# Designing a binder against a DUF3617 family protein from Hyphomicrobiales

## The target and its site

The target is a DUF3617 family protein from the bacterial order Hyphomicrobiales, and the sequence shown may be only one domain of it. DUF stands for "domain of unknown function." The binder is a minibinder of 90 residues. Everything below is computed, structures and binding effects alike: none of these proteins was made or tested in a laboratory.

Target sequence: MRRTTLAIALLTFANLPARAAGDFPLASCKGWNGTVVERDGIDTTHATMRGIVTKADLQEYCERDPGGETKQFGGKLTTAQCVANYLRSEGRATMAAQANCKAGTVSYRYGDRQAAKTRFPLGPDGDTSCASGNPPMIEQFKMLCPAAAKRLKVE

Starting binder sequence: MKSKNDPISYDIKLLSQKDGVYDFEVKAKLPKKEITYKATYDDKNQKLKLVQTKVNGKKSEQEIEYTGPHPPGEAGAKIESEVKKLKKKE

Predicted complex (target, then binder):
């Protein structure tokens, strides 16, 4: 009798909506987020997610234009030129985050050589501002370890 | 998440420099507090270790480690910029 357990598991995963609309947190104050394409091991000692940079991510960034690069914010570029430039430099970028939800750790990579990590809880005076770079990792940890984040009061 | 808690200004002080390794003290002024960091930037390996050391003058330690160019936090980005300026004077 092989039908009951396997069919339920397959239907559960097959019915989940695509995660392409979910942000991969990378922005601390300024910058862009990526798009999550896969998550696995949520709330375990090896929770992971992977992401990519999409044109939509860069379109959103260039429309807000926090760096003032486009004409509507005093820069030289059209919005379309801003997007084209970042697609050329960032459009192949990938990212991955890993968490140990028991230990309260998270780390991530962006592209080939950029990586960061931190540990939770930060403590009562821990820096949640964009000065530290913790904000994207706070959101990554909440996504990978939602139960642990509630237990540790990560905010 | 709470953008109203974002830094207003930074005071960056070089503490020492040897063999491409730079040590800084950074004070970030936020609307309701001041955070002090110690930072070690290794330019050869593009590695930043940023340690929160004080909040409002009171000891409170938290470590962040970054590898690669273009640190994710604003304090780290300012440190990278400061190192570039120091290198141009050499």
């Amino acid at each position: 009798m092989r039908r009951t357990t396997l069919a339920i598991a397959l239907l559960t995963f097959a019915n989940l909506p695509a995660r392409a609309a979910g942000d991969f947190p990378l922005a601390s104050c300024k910058g862009w987020n990526g798009t999550v394409v896969e998550r696995d091991g949520i709330d375990t000692t090896h929770a992971t997610m992977r992401g990519i940079v999409t044109k939509a991510d860069l379109q959103e960034y260039c429309e807000r234009d926090p760096g003032g690069e486009t004409k509507q914010f005093g820069g030289k570029l059209t919005t379309a030129q801003c997007v084209a430039n970042y697609l050329r430099s960032e459009g192949r970028a990938t990212m991955a985050a890993q968490a140990n939800c028991k230990a309260g750790t998270v780390s991530y990579r962006y592209g080939d050589r950029q990586a960061a990590k931190t540990r939770f809880p930060l403590g009562p005076d821990g820096d949640t501002s964009c000065a530290s770079g913790n904000p994207p990792m706070i959101e990554q940890f909440k996504m990978l370890c939602p139960a642990a984040a509630k237990r540790l009061k990560v905010e | 998440m709470k953008s109203k808690n974002d830094p207003i200004s930074y005071d960056i002080k070089l503490l020492s420099q040897k063999d491409g390794v730079y040590d800084f003290e950074v004070k970030a002024k936020l609307p309701k507090k001041e955070i002090t960091y110690k930072a070690t930037y290794d330019d050869k390996n593009q590695k930043l270790k940023l340690v929160q050391t004080k909040v409002n003058g009171k000891k409170s330690e938290q470590e962040i480690e970054y590898t690669g160019p273009h640190p994710p936090g604003e304090a780290g980005a300012k440190i990278e910029s400061e190192v570039k300026k120091l290198k141009k004077k050499e």

The target site combines several kinds of surface. A long loop, from about Leu122 to Gly133, carries the acidic residues Asp125 and Asp127 beside small residues such as Cys130 and Ala131. Next to it runs a strand with Arg113, Gln114 and Ala115. Further along, Trp32, Tyr61, Tyr86 and Tyr110 lie near the acidic Glu90.

## Binder strands facing the acidic loop

The first variant paired Gln52→His with Gly76→Ile. In the starting design, the Gln52 side chain, on strand 4, hydrogen-bonded to the target backbone at Asp125 and Asp127. Gly76, on helix 1, made only slight contact with target Ala131. In silico, the pair should lower affinity for the target, so the working design stayed as it was. The model could not place the variant reliably. Lost hydrogen bonding at 52 or added bulk at 76 might be to blame, but the two were not separated.

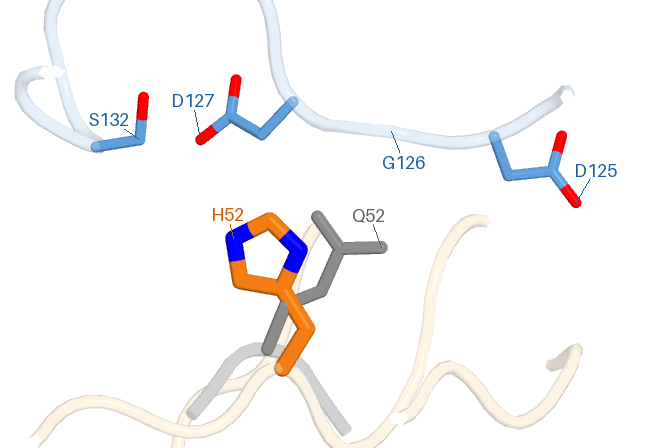
Gln52→His near target residues Asp125, Gly126, Asp127 and Ser132, with the old side chain in gray, the new one in orange and the target in blue; the variant is laid onto the earlier design's pose. Dashes in these pictures mark polar contacts in a single prediction; the text follows the consensus of the predictions, so the two can differ.

Glu65→Leu came on strand 5, where Glu65 lightly touched target Ala115, Ala116 and Lys117. Our model estimated that this substitution did not change binding, and it was not carried forward. Leu65 still grazed Ala116 and Lys117, while small contacts appeared elsewhere, including a hydrogen bond from binder Ser60 to target Asp125. The position probably sits too near the margin for its chemistry to matter much.

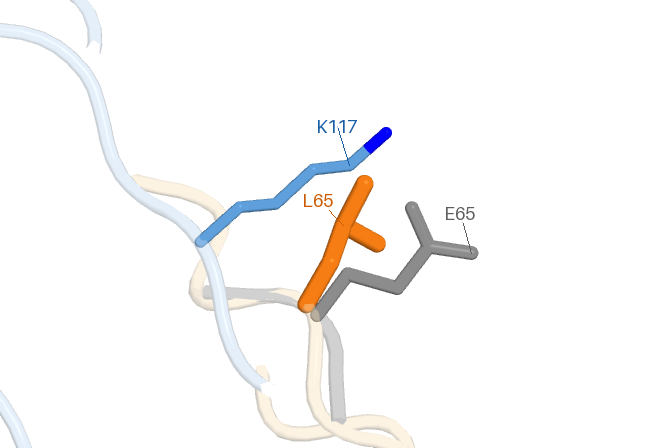
Glu65→Leu beside target Lys117.

On strand 1, Tyr10 packed against target Ala131, and the next variant was Tyr10→Thr. This substitution appears to impair binding to the target, and Tyr10 was kept. No dependable pose emerged for the variant. Threonine is much smaller and lacks the aromatic ring, so lost packing is a plausible cause.

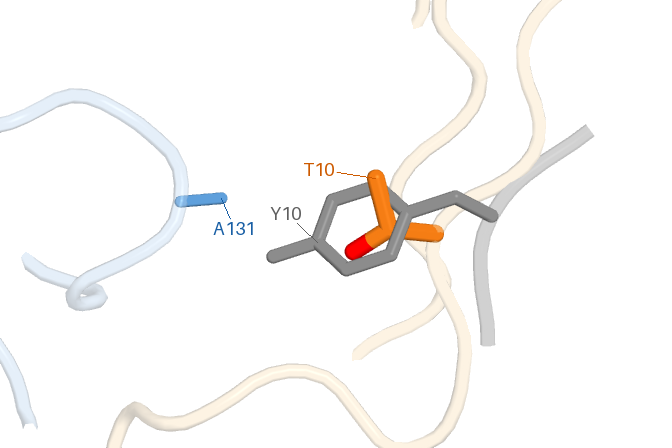
Tyr10→Thr near target Ala131, with the variant laid onto the earlier design's pose.

Another variant combined Leu30→Gln, Tyr37→Ile and Pro69→Asn. Tyr37, on strand 3, hydrogen-bonded to target Asp127. Leu30 and Pro69 made only marginal contact, with target Ser129 and Gln114 respectively. In silico, the combination should lower affinity for the target, and none of it was retained. The new contacts could not be read with confidence. Isoleucine cannot hydrogen-bond through its side chain, which may have contributed, though the other substitutions share the uncertainty.

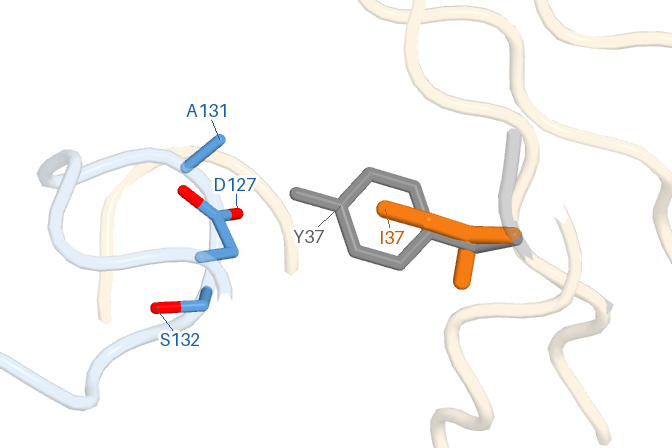
Tyr37→Ile near target Asp127, Ala131 and Ser132, with the variant laid onto the earlier design's pose.

## Asp127 and Ser129

Ile35, on strand 3, packed its greasy side chain against target Asp127. The substitution tried there was Ile35→Lys. Our model estimated that it boosted binding, and Lys35 entered the working design. The lysine formed a salt bridge with Asp127, a natural match of opposite charges and the likeliest reason for the gain. The binder also shifted: Asn5 now hydrogen-bonded to target Thr128 and the Gln46 backbone to Arg113, while Pro7 and Tyr10 lost their packing on Ala131.

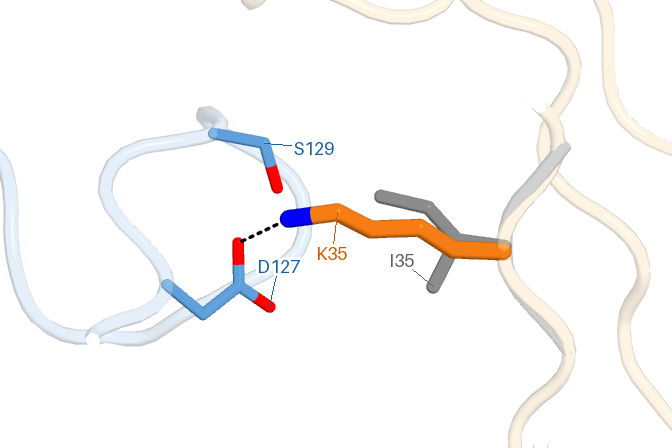
Ile35→Lys near target Asp127 and Ser129, with the old binder laid onto the new pose.

Leu30→Phe was then tried alone on strand 2, where Leu30 just reached target Ser129. The substitution appears to impair binding to the target, so Leu30 remained. Phe30 did pack on Ser129, and Tyr10 regained Ala131. However, the pose moved, and the backbone hydrogen bonds from Asn45 and Gln46 to target Arg113 disappeared. With gains and losses on both sides, the contacts do not settle the cause.

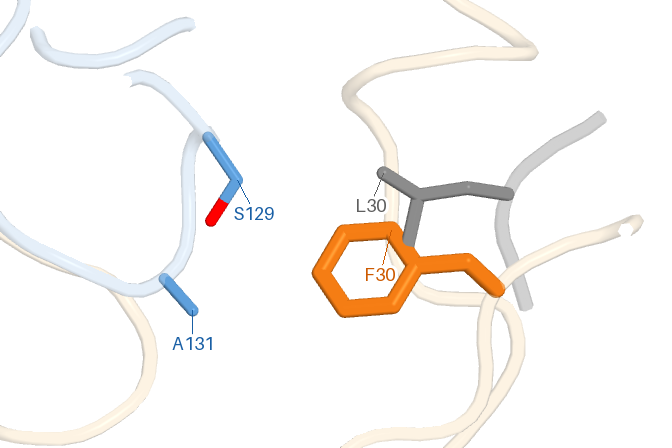
Leu30→Phe near target Ser129 and Ala131.

## The Arg113 strand and the Glu90 patch

One variant joined Thr67→Trp, Pro72→Leu and Glu74→Arg. Thr67, on strand 5, packed on target Arg113 and Ala115 and paired backbone to backbone with Ala115. Pro72 lightly touched Ala27, Tyr61 and Pro66, and Glu74, on helix 1, packed on Cys29 and Pro66. In silico, the combination should sharply lower affinity for the target, and the working design was unchanged. The variant had no trustworthy pose. Tryptophan is far bulkier than threonine and may not have fitted, but the blame cannot be assigned to one position.

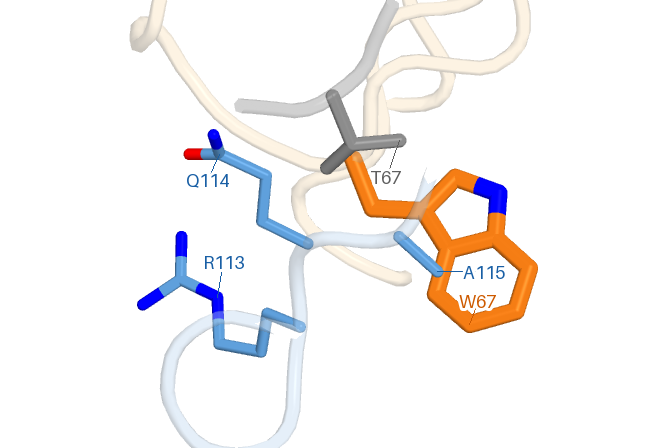
Thr67→Trp near target Arg113, Gln114 and Ala115.

The following variant made Asp6→Glu, Glu61→Tyr and His70→Arg together. Asp6 packed on target Cys130, Glu61 had no lasting contact, and His70 packed on Tyr86 and Glu90 while its backbone hydrogen-bonded to Tyr110. Our model estimated that the combination greatly boosted binding, and all three substitutions were carried forward. Glu6 kept the Cys130 contact and Tyr61 only skimmed Asp125. Arg70 formed a salt bridge with Glu90, hydrogen-bonded to Tyr110 and packed among Trp32, Tyr61 and Tyr86. Its positive charge suits Glu90 and offers the likeliest explanation, although no variant isolated it.

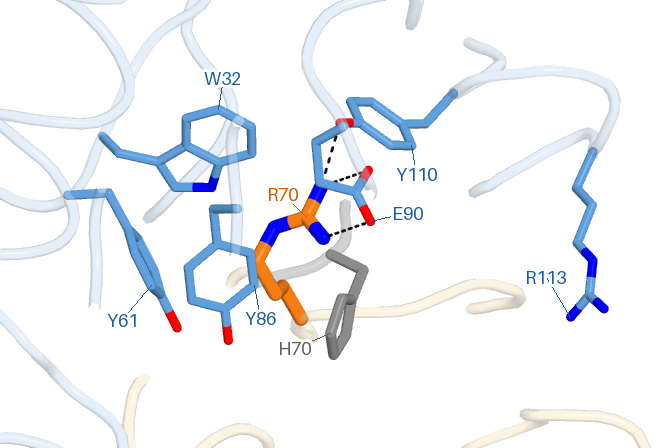
His70→Arg near target Trp32, Tyr61, Tyr86, Glu90, Tyr110 and Arg113.

## Lys35, Gln62 and the start of the helix

Lys35→Phe, Gln62→Lys and Thr67→Val were tested together. Lys35 held its salt bridge with target Asp127, Gln62 packed on Gly126, and Thr67 packed on Arg113 while pairing with the Ala115 backbone. The combination appears to impair binding to the target, and it was dropped. Phe35 packed on Gly126 and Asp127, the Lys62 side chain reached the Leu122 backbone, and Val67 kept its backbone pairing but not the Arg113 contact. An uncharged phenylalanine cannot replace the salt bridge, which may account for part of the loss.

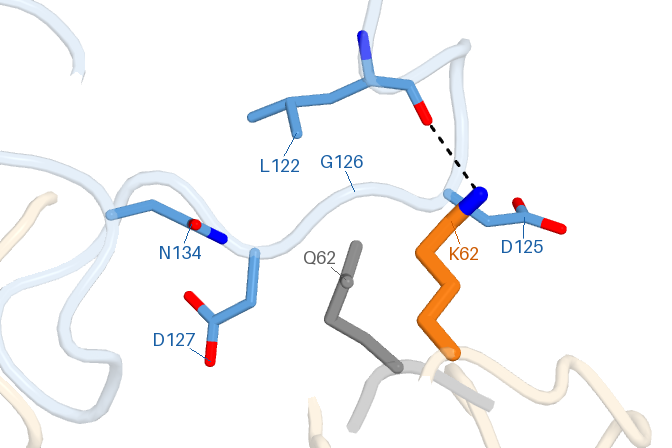
Gln62→Lys near target Leu122, Asp125, Gly126, Asp127 and Asn134.

A further combination was Lys35→Asp, Glu74→Leu and Lys78→Phe. Lys35 was still bridging Asp127. Glu74 now packed on target Cys130 and paired through its backbone with Cys130 and Ala131, while Lys78 lightly touched Pro66. In silico, these substitutions should sharply lower affinity for the target, and none was adopted. No reliable pose was available. Asp35 would put a negative charge near the like-charged Asp127, a probable contributor among the three.

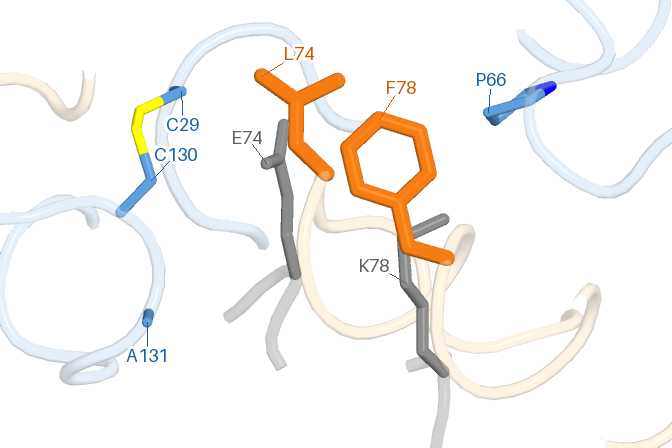
Glu74→Leu and Lys78→Phe near target Cys29, Pro66, Cys130 and Ala131.

Gly73 lies in the loop before helix 1, in light contact with target Ser28 and the Cys130–Gly133 stretch. The variant was Gly73→Asn. Our model estimated that it greatly diminished binding, so the glycine stayed. The Asn73 side chain actually gained a hydrogen bond to the Cys130 backbone and packed on Ala27. Meanwhile, the Asn45 backbone bond to Arg113 and the contacts of Ile64 and Tyr66 were lost. A side chain may simply be too bulky here.

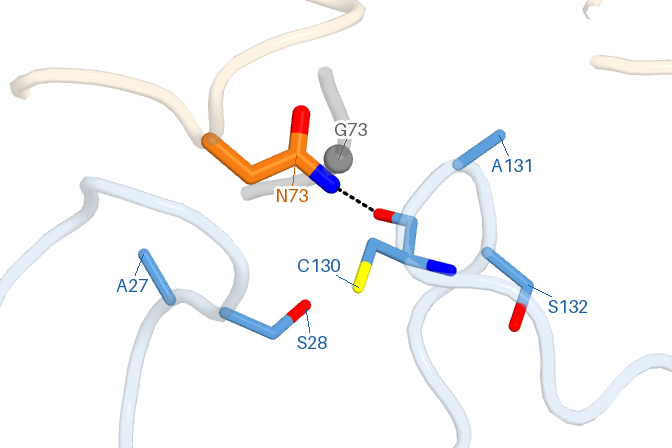
Gly73→Asn near target Ala27, Ser28, Cys130, Ala131 and Ser132, with the old binder laid onto the new pose.

## Ser129 and the Asn134 side of the loop

Leu30→Phe was paired with Gln62→Tyr. Leu30 still grazed target Ser129, and Gln62 packed on Gly126. The pair appears to improve binding to the target, and both substitutions joined the working design. Phe30 packed on Ser129. Tyr62 packed across Leu122, Asp125, Gly126, Asp127 and Asn134, and hydrogen-bonded to Asn134. The large, partly polar tyrosine probably helped. Phe30 had scored poorly alone in an earlier background, so its own contribution remains unclear.

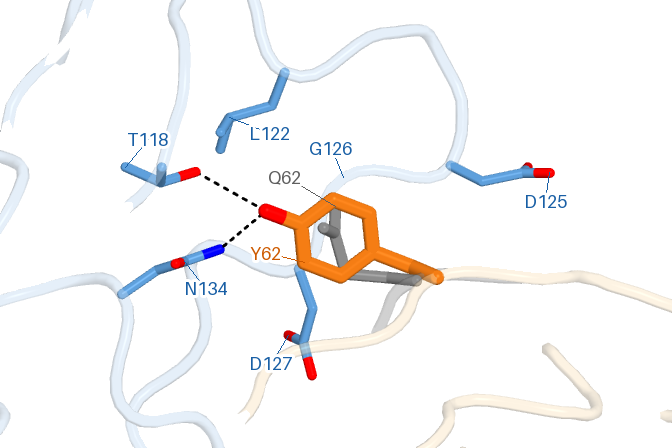
Gln62→Tyr near target Thr118, Leu122, Asp125, Gly126, Asp127 and Asn134.

## Tyr37, Thr67 and their neighbors

Tyr37→Phe was combined with Gly68→Ala. Tyr37 hydrogen-bonded to target Asp127 and packed on Asp127 and Ala131, while Gly68 lightly touched Arg113. In silico, the pair should sharply lower affinity for the target, and it was rejected. Phe37 packed on Ala131 and Ser132 without the hydrogen bond, and the whole pose shifted. Losing the tyrosine hydroxyl next to an acidic residue may explain some of the damage, but Gly68→Ala was not tested separately.

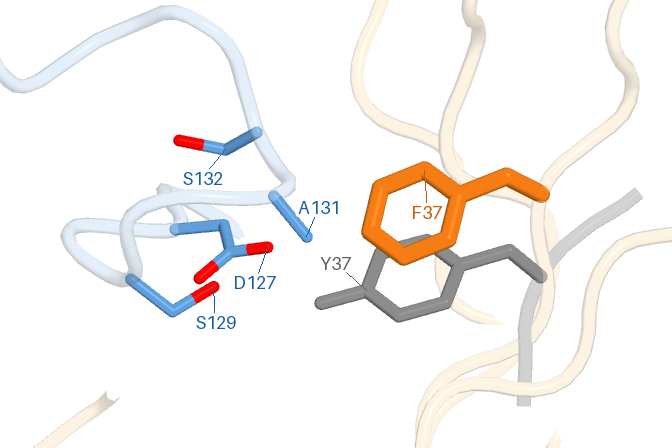
Tyr37→Phe near target Asp127, Ser129, Ala131 and Ser132.

Phe30→Asn, Glu74→Gln and Ala75→Leu formed another variant. Phe30 packed on target Ser129, Glu74 packed on Cys130, and Ala75 packed on Ala131, with both helix residues also making backbone pairings. Our model estimated that the combination greatly diminished binding, leaving the working design intact. Gln74 and Leu75 retained their contacts, but Asn30 had no steady partner, and Tyr10 lost Ala131. The loss of aromatic packing at 30 is one possible reason.

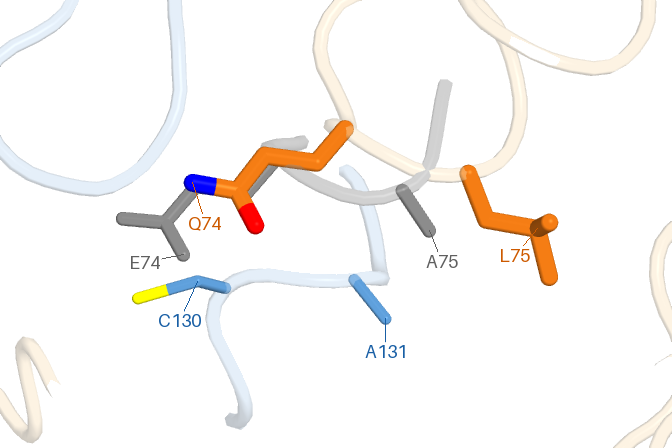
Glu74→Gln and Ala75→Leu near target Cys130 and Ala131.

Thr67→Val was next paired with Arg70→Phe. Thr67 packed on target Arg113 and paired with Ala115, and Arg70 held its salt bridge with Glu90 and its hydrogen bond to Tyr110. The pair appears to impair binding to the target and was not kept. Val67 preserved the contacts of Thr67, whereas Phe70 found no stable ones. Phenylalanine has no charge to offer Glu90, which likely mattered.

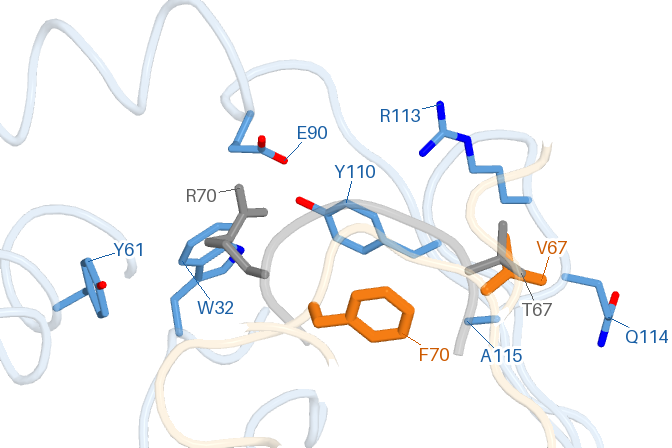
Arg70→Phe and Thr67→Val near target Trp32, Tyr61, Glu90, Tyr110, Arg113, Gln114 and Ala115.

Tyr37→Lys, Thr67→Ala and Gly73→Gln were introduced together. Their starting contacts were those already described: Tyr37 with Asp127 and Ala131, Thr67 with Arg113 and Ala115, and Gly73 lightly with the loop. In silico, the combination should sharply lower affinity for the target, and the working design stood. Without a dependable pose, the causes cannot be separated, though the bulk of glutamine at 73 is a reasonable suspect.

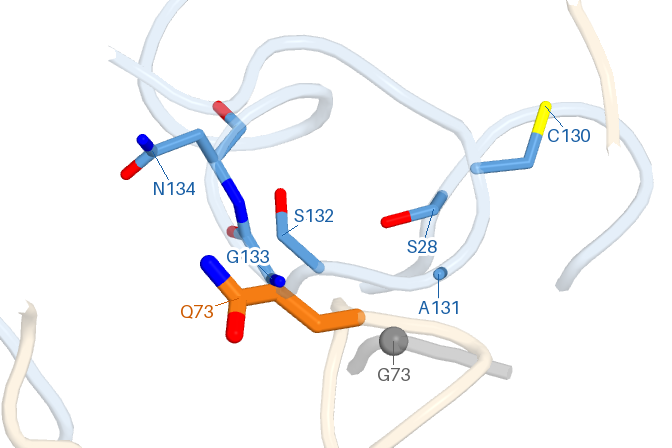
Gly73→Gln near target Ser28, Cys130, Ala131, Ser132, Gly133 and Asn134, with the variant laid onto the earlier design's pose.

Thr67→Ile tested position 67 by itself, against the same Arg113 packing and Ala115 backbone pairing. Our model estimated that it greatly diminished binding, and Thr67 was retained. Ile67 kept both interactions. The only recorded losses were Tyr62 on Leu122 and Ala77 on Pro66, which hardly explain so large a drop.

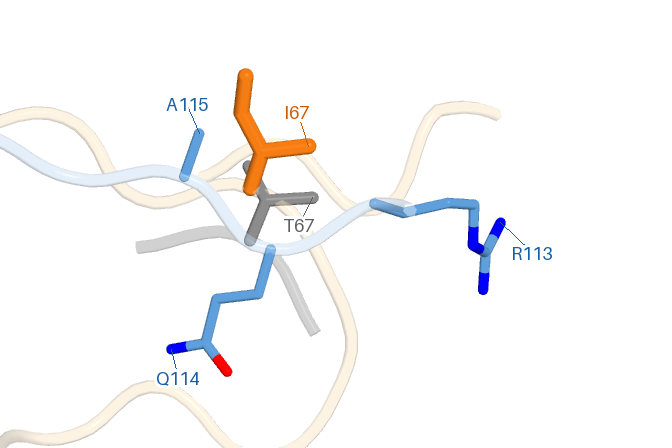
Thr67→Ile near target Arg113, Gln114 and Ala115.

Lys35→Thr was combined with Tyr62→Asn. Lys35 made the salt bridge with target Asp127, and Tyr62 had its broad packing and its hydrogen bond to Asn134. The pair appears to impair binding to the target severely, and neither substitution was accepted. Thr35 barely reached Asp127. Asn62 kept the Asn134 hydrogen bond but lost the packing, and a new Glu65 salt bridge with target Lys117 did not compensate. Losing both charge and aromatic surface is the likely reason.

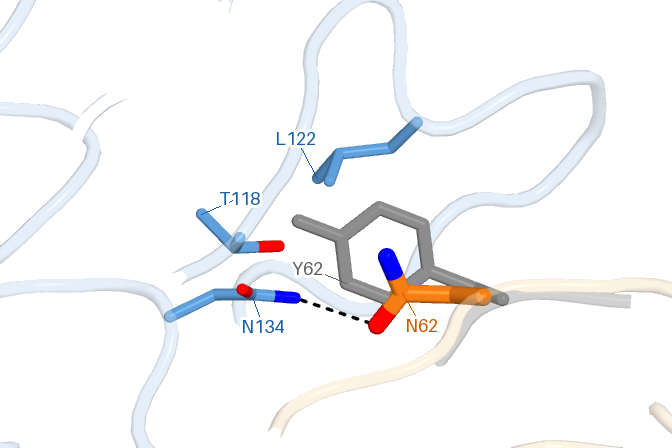
Tyr62→Asn near target Thr118, Leu122 and Asn134, with the old binder laid onto the new pose.

## The final interface

The best design overall was the one carrying Asp6→Glu, Leu30→Phe, Ile35→Lys, Glu61→Tyr, Gln62→Tyr and His70→Arg. It was predicted to bind far better than the starting design, with a confidently modeled interface.

Final binder sequence: MKSKNEPISYDIKLLSQKDGVYDFEVKAKFPKKEKTYKATYDDKNQKLKLVQTKVNGKKSYYEIEYTGPRPPGEAGAKIESEVKKLKKKE

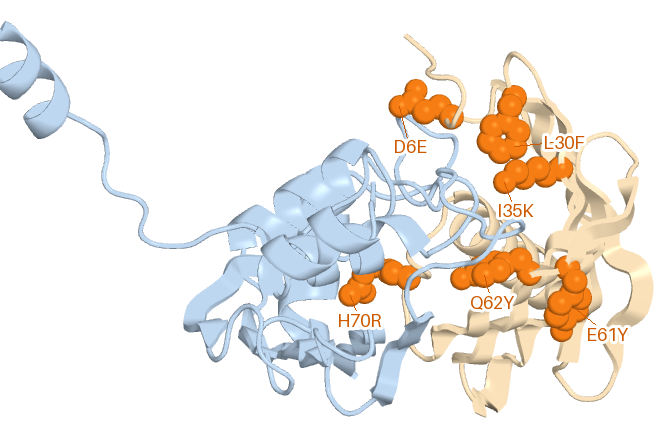
The whole final complex, with the target in pale blue, the binder in pale orange and the side chains that differ from the start as orange spheres.

## What this target wants from a binder

The predictions favor matching the target's acidic residues with basic ones. Position 35 wants lysine facing Asp127: isoleucine ranked lower in a direct comparison, and phenylalanine, aspartate and threonine did so in combinations. Position 70 favors arginine beside Glu90 and the surrounding aromatics, though it was never tested alone.

Aromatic residues with a hydroxyl suit the acidic loop. Tyr10 outranked threonine by itself. Tyr37 and Tyr62 look valuable for packing plus hydrogen bonding, but their evidence comes from combined substitutions. Phe30 is supported only alongside Tyr62.

Position 67 favors threonine, with isoleucine alone predicted to be much worse for reasons the contacts do not show. Position 73 favors glycine, since asparagine alone was costly. Position 65 seems tolerant, at least of leucine. Gln52 and the start of helix 1 supply hydrogen bonds to the target backbone that are worth preserving.

The predictions advise against placing negative or merely greasy side chains opposite Asp127, removing the charge opposite Glu90, or adding bulk at position 73. They also caution that a new contact, even a hydrogen bond, need not improve the predicted binding if the rest of the interface shifts.